# Shaping a helical minibinder against a transcriptional repressor

The target is a transcriptional repressor from the bacterial family Acidithiobacillaceae. The binding site spans a helical face and a neighboring patch of strands and loops.

Target sequence: MERATDNAAQTVEAERRVRAAGQRPTRARLQILQSLLDLGQPVSHSEIQEHIQVRWAESIDRVTLYRGLDWLVQHHLTHRITADDRVWRFSAINPEHPSHPHFHCLRCGQVLCLPESQLPAPKLPAEYRVEEIEVVVNGVCPHCQRQD

The binder has 66 residues and meets this site with two helices.

Starting sequence: SEDEEELAQLRKDFGESLRHYRRLAAKGRLSEEDREDMAMLEGFMAFDTEEMIEVRRRIRRARAQQ

The target's helical face carries His45, Ser46, Gln49, Arg62, Val63, Tyr66 and Arg67, while the neighboring patch includes Asp85 through Arg89 and Cys108. All structures and binding outcomes described here come from computation, not from measurement.

## The helical face and the neighboring strands

What happens when binder Asp37 changes to Trp and Asp48 to Tyr, both in helix 2?

Prediction: The pair is expected to reduce affinity sharply relative to the starting design. Asp37 rests against target Val63 and forms a salt bridge with target Arg67, while Asp48 pairs with target Arg62. The mutant cannot be placed reliably on the target. Bulky, uncharged rings are probably poor substitutes for small acids facing arginines, and the starting design stays.

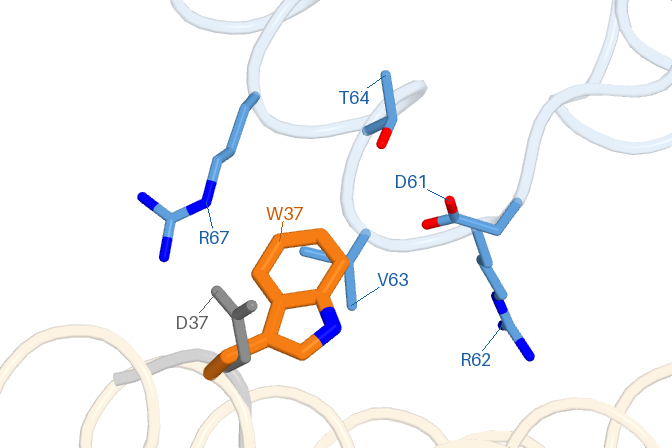
Binder Asp37 to Trp, overlaid on the earlier pose, with the old side chain in gray, the new one in orange and target residues including Val63 and Arg67 in blue. Here and below, any dashes link polar atoms that lie close in one sampled model; the discussion ignores those that don't recur across predictions.

What about binder Glu6 to Arg, early in helix 1?

Prediction: This change is expected to enhance affinity. Glu6 has no lasting contact, whereas Arg6 grazes target Asp85 and Val87, although binder Phe47 loses its contact with that valine. Replacing a negative charge with a positive one near an aspartate plausibly improves the electrostatics. This mutant becomes the best design so far.

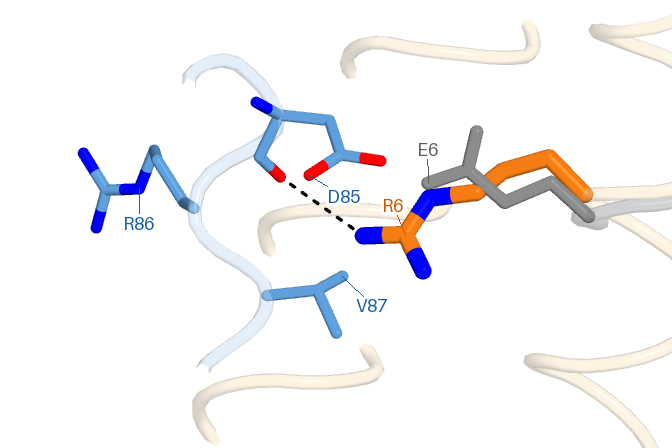
Binder Glu6 to Arg, with target Asp85, Arg86 and Val87.

How does the binder respond to Glu5 to Arg in helix 1 with Glu51 to Met in helix 2?

Prediction: Together they are expected to help. Position 5 makes no stable contact before or after. Glu51 lies against target Arg86 and forms a salt bridge with it, and Met51 keeps only the packing, so the contacts do not explain the gain. Both changes join Arg6 in the best design so far.

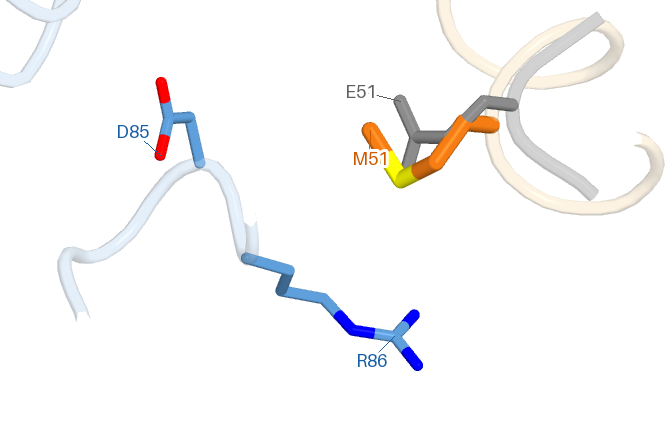
Binder Glu51 to Met, with target Asp85 and Arg86.

## Along the target's helices

What follows from binder Gln9 to Lys in helix 1 and Glu36 to Leu in helix 2?

Prediction: The combination is expected to hurt badly. Gln9 sits against target Ser46, and Glu36 forms a salt bridge with target Arg67. No dependable bound arrangement emerges for the mutant. Leucine cannot supply that charge pairing, though the new lysine may share the blame. Neither change is kept.

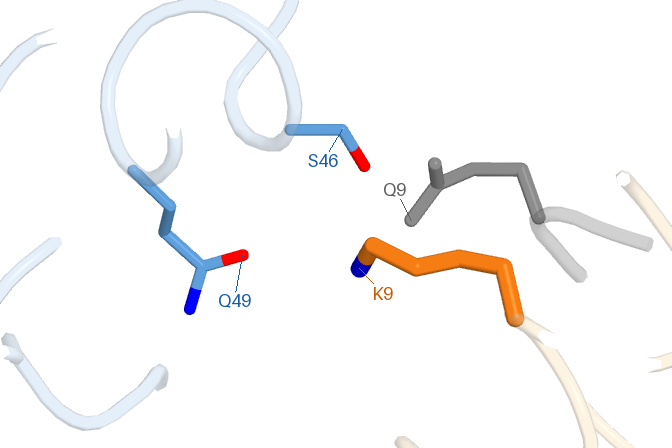
Binder Gln9 to Lys, with target Ser46 and Gln49.

And binder Glu16 to Lys in helix 1, alongside Leu41 to Tyr in helix 2?

Prediction: A large drop in affinity is expected. Glu16 hydrogen-bonds to target Gln49, and Leu41 makes a hydrophobic contact with target Val63. The mutant's position on the target is uncertain. Lysine cannot accept a hydrogen bond as glutamate does, and tyrosine may crowd the valine. Both changes are dropped.

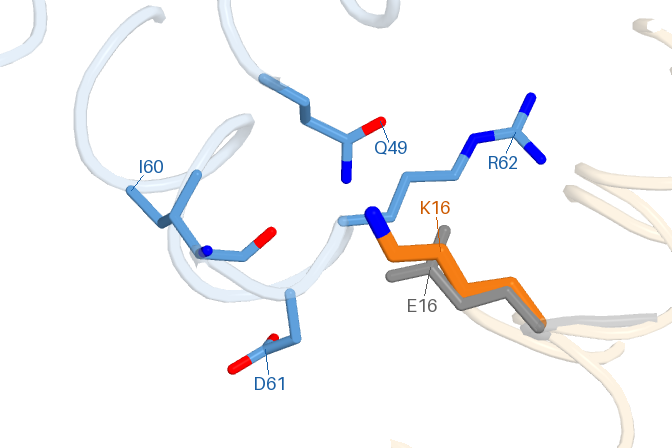
Binder Glu16 to Lys, overlaid on the earlier pose, with target Gln49, Asp61 and Arg62.

What does binder Phe44 to Trp, in the middle of helix 2, do alone?

Prediction: It is expected to reduce affinity greatly. Phe44 nestles among target Arg62, Val63 and Tyr66, but with tryptophan the binder finds no convincing placement. Since both side chains are aromatic, the likely problem is the size or shape of the double ring. Phe44 stays.

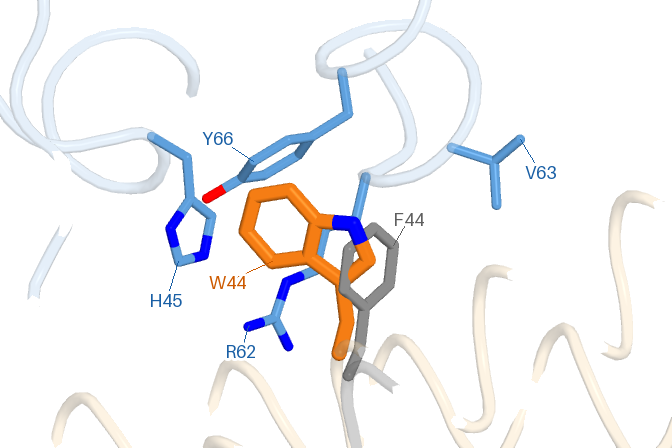
Binder Phe44 to Trp, overlaid on the earlier pose, with target Arg62, Val63 and Tyr66.

How do binder Arg6 to Met and Gln9 to Leu fare in helix 1?

Prediction: These changes are expected to hurt. Met6 brushes target Asp85 much as Arg6 does, but without a complementary charge. Leu9 gives up the contact that glutamine makes with target Ser46. Either hydrophobic replacement could be a poor match for these polar partners, and neither is kept.

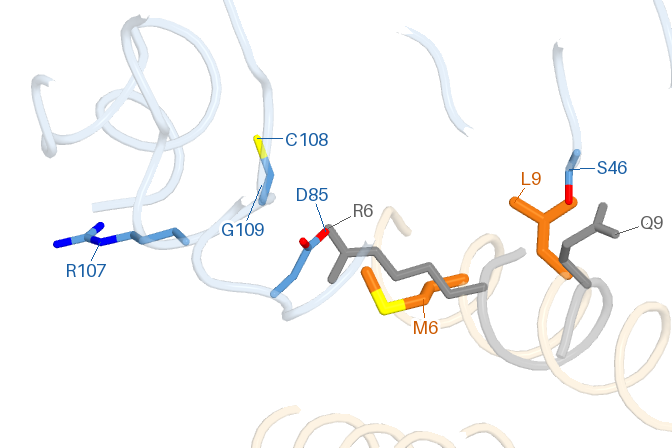
Binder Arg6 to Met and Gln9 to Leu, with target Ser46, Asp85 and Cys108.

What if binder Phe44 changes to Leu and Glu50 to Arg, both in helix 2?

Prediction: Affinity is expected to fall steeply. Leu44 still reaches target Arg62 and Tyr66 but misses Val63. Arg50 loses glutamate's salt bridge to target Arg86 and finds no lasting partner. Elsewhere, binder Glu36 and Met40 let go of target Arg67, and binder Arg6 approaches the like charge of target Arg86, although binder Asp13 gains contact with target Arg62.

Taken with the tryptophan mutant, this suggests that position 44 needs a close fit, but leucine's effect is not isolated here. The best design so far stands.

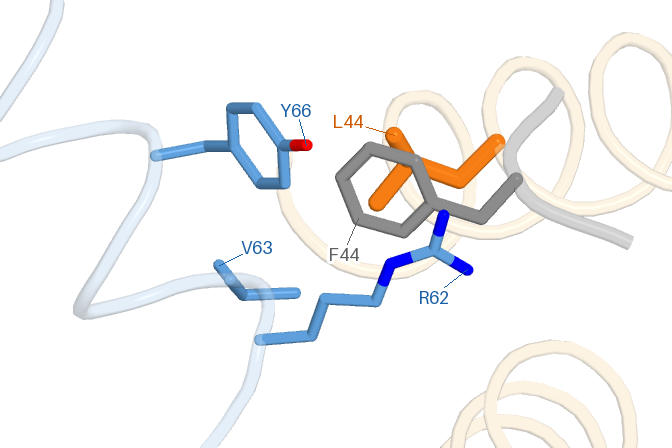
Binder Phe44 to Leu, with target Arg62, Val63 and Tyr66.

What comes of binder Glu36 to Gln with Leu41 to Glu?

Prediction: This mutant is expected to reduce affinity substantially. Neutral Gln36 only skims target Arg67, where glutamate forms a salt bridge. Glu41 keeps leucine's contact with target Val63 but brings a negative charge close to target Asp61, and the binder shifts. Lost attraction and added repulsion may both contribute, and the mutant is set aside.

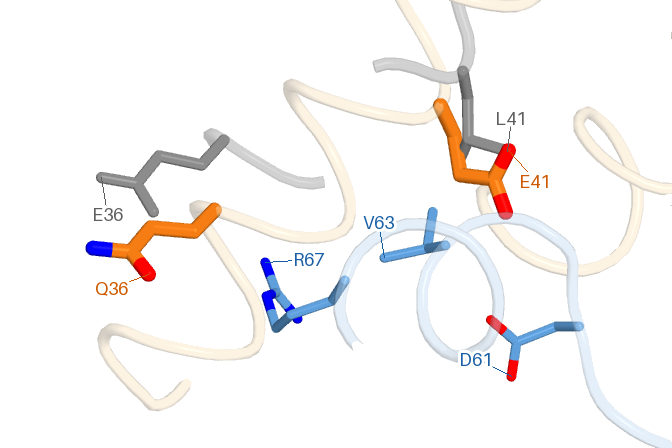
Binder Leu41 to Glu and Glu36 to Gln, with target Asp61, Val63 and Arg67.

How about binder Asp13 to Ser in helix 1, combined with Glu36 to Lys?

Prediction: The two are expected to hurt severely. Asp13 hydrogen-bonds to target His45, and Glu36 pairs with target Arg67. The mutant has no well-defined binding position. Serine may be too short to reach the histidine, and lysine would set one positive charge against another. Neither is carried forward.

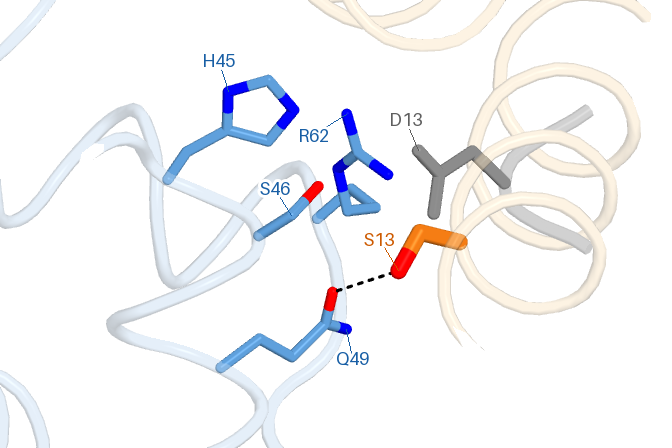
Binder Asp13 to Ser, with target His45, Ser46, Gln49 and Arg62.

Where do binder His20 to Leu in helix 1 and Asp37 to Phe in helix 2 lead?

Prediction: Much weaker binding is expected. His20 lies against target Asp61 and Val63, while Asp37 touches the same valine and pairs with target Arg67. How the mutant would sit is unresolved. Like tryptophan earlier, phenylalanine trades an acid at position 37 for bulk, a plausible cost, though each ring arrives with a second change. His20 and Asp37 remain.

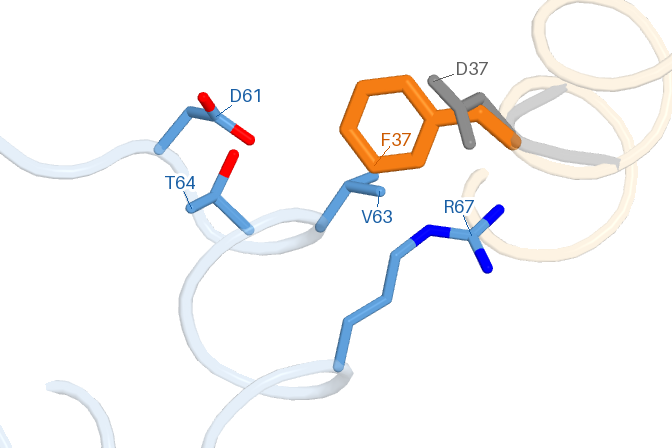
Binder Asp37 to Phe, overlaid on the earlier pose, with target Asp61, Val63 and Arg67.

## Opposite target Arg62 and Arg86

What is the effect of binder Asp48 to Glu?

Prediction: The change is expected to reduce affinity markedly. Glu48 retains the salt bridge to target Arg62. Binder Arg6 gains a hydrogen bond to the backbone of target Asp85, and binder Glu16 settles against target Arg62, while binder Gln9 leaves target Ser46. The longer side chain may nudge the interface, but these contacts do not account for so large a loss. Asp48 stays.

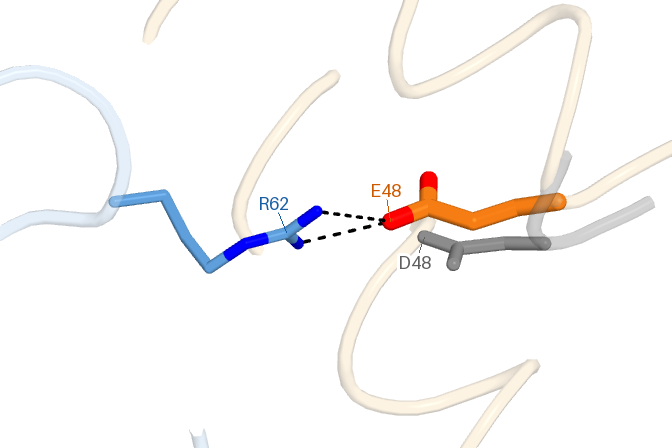
Binder Asp48 to Glu, with target Arg62.

What about binder Asp48 to Tyr together with Glu50 to Asp?

Prediction: This pairing is expected to hurt a great deal. The original acids form salt bridges with target Arg62 and Arg86, respectively, and the mutant yields no trustworthy model of the complex. Tyrosine removes a charge, while aspartate may hold the other too far from its partner. Both changes are discarded.

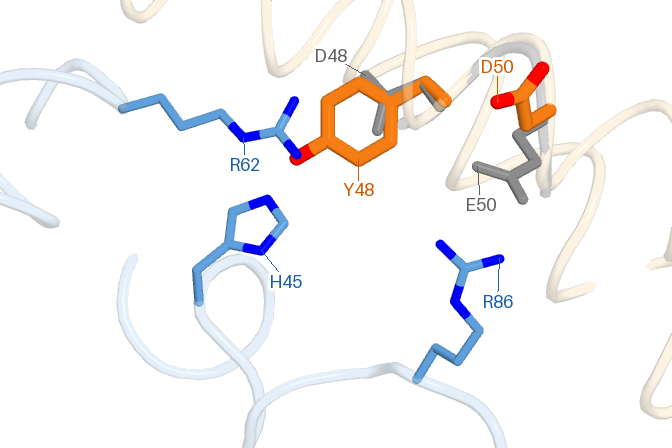
Binder Asp48 to Tyr and Glu50 to Asp, overlaid on the earlier pose, with target His45, Arg62 and Arg86.

## The strands and loops around target Asp85

What happens with binder Glu2 to Tyr, at the start of helix 1, and Phe47 to Arg in helix 2?

Prediction: Together they are expected to enhance affinity. Glu2 hardly reaches target Cys108, whereas Tyr2 lies against target Asp85, Cys108 and Gly109 and hydrogen-bonds to Asp85 and Arg89. Phe47 leans on target Arg86, while Arg47 hydrogen-bonds to that residue's backbone and rests against target Trp88. Binder Arg6 and Glu16 also gain hydrogen bonds to the target backbone at Asp85 and Arg62, respectively.

Each new side chain offers both a flat surface and hydrogen bonding, which seems to suit this patch. Both enter the best design so far.

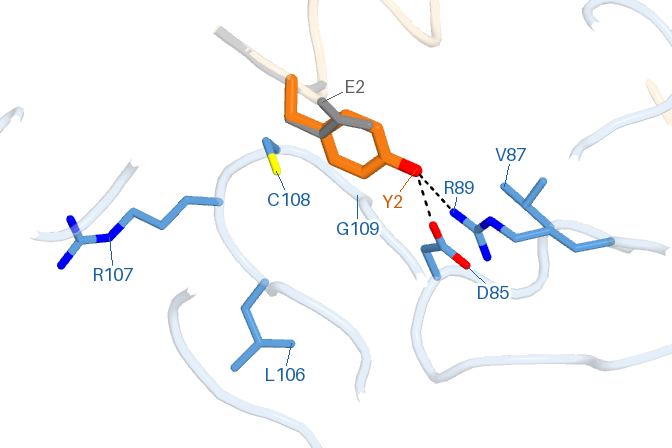
Binder Glu2 to Tyr, with the old binder overlaid on the new pose, beside target Asp85, Arg89, Cys108 and Gly109.

How does binder Tyr2 to Asp compare?

Prediction: It is expected to hurt. Asp2 makes only glancing contact with target Cys108 and His143, giving up tyrosine's packing and hydrogen bonds. Binder Arg6 loses its bond to the backbone of target Asp85, and binder Arg47 leaves target Trp88, although binder Met51 now touches target Asp85. This single change supports a contribution from Tyr2, which is retained.

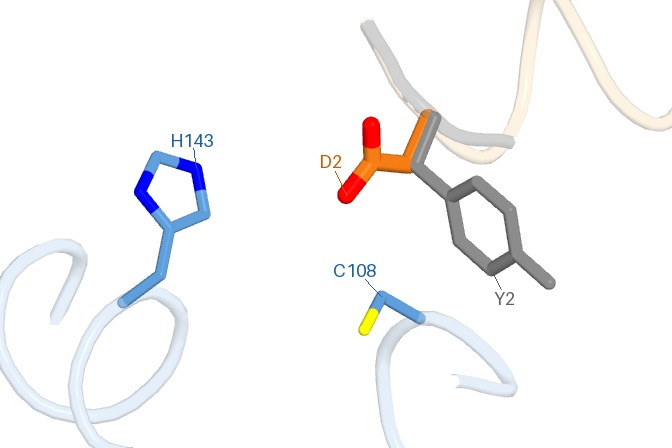
Binder Tyr2 to Asp, with the old binder overlaid on the new pose, beside target Cys108 and His143.

What do binder Phe14 to Asn in helix 1 and Arg47 to Pro in helix 2 do?

Prediction: They are expected to reduce affinity. Phe14 lightly touches target Arg62, and Arg47 engages target Arg86 and Trp88, but neither replacement holds a contact. Hydrogen bonds from binder Glu16 and Ser17 to target Arg62 disappear, as does the salt bridge from binder Glu50 to target Arg86. Proline may distort helix 2, though losing the phenylalanine could also matter. Neither change is kept.

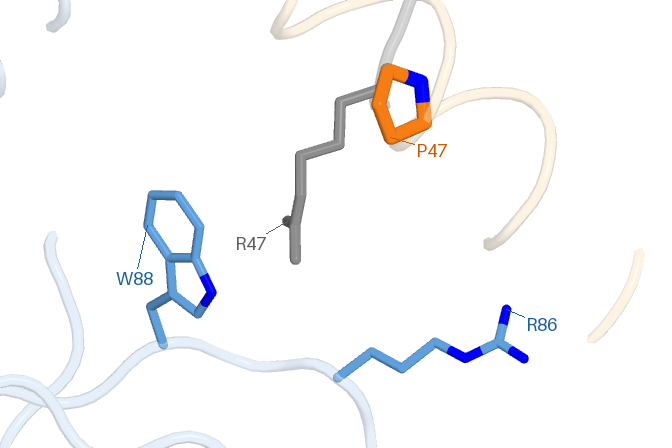
Binder Arg47 to Pro, with target Arg86 and Trp88.

## The whole interface

The best design overall carries Glu2 to Tyr, Glu5 to Arg, Glu6 to Arg, Phe47 to Arg and Glu51 to Met. It is predicted to bind far better than the starting design, and its interface is modelled with confidence.

Final sequence: SYDERRLAQLRKDFGESLRHYRRLAAKGRLSEEDREDMAMLEGFMARDTEMMIEVRRRIRRARAQQ

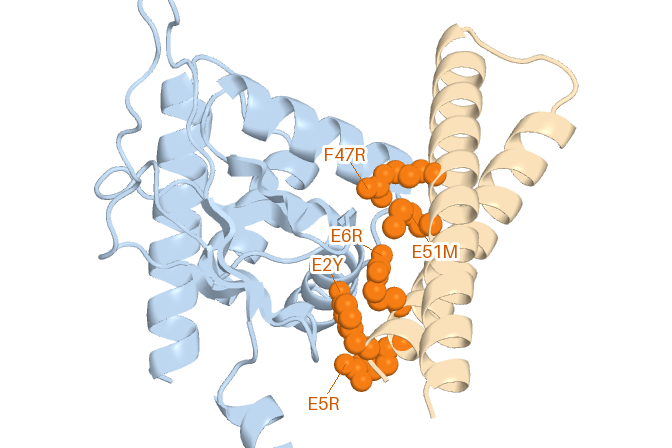
The final complex, with the target in pale blue, the binder in pale orange and side chains that differ from the start as orange spheres.

At the center, the predictions favor hydrophobic binder residues Met40, Leu41 and Phe44 around target Val63, with binder His20 alongside. Binder acids meet the surrounding target arginines: Glu36 and Asp37 face Arg67, the short Asp48 faces Arg62, and Glu50 faces Arg86.

Along helix 1, the favored design keeps polar Gln9, Asp13, Glu16 and Ser17 against the target's helices. Toward the strands and loops, the predictions prefer tyrosine at binder position 2 and arginine at position 6 over acids. Binder Arg5, Arg47 and Met51 are supported only as parts of paired changes.

The clearest things to avoid in the binder are a larger ring at position 44, a longer acid at 48 and aspartate at 2. Paired changes also argue against removing the acids at 36 and 37, putting charge or extra bulk at 41, and introducing proline at 47.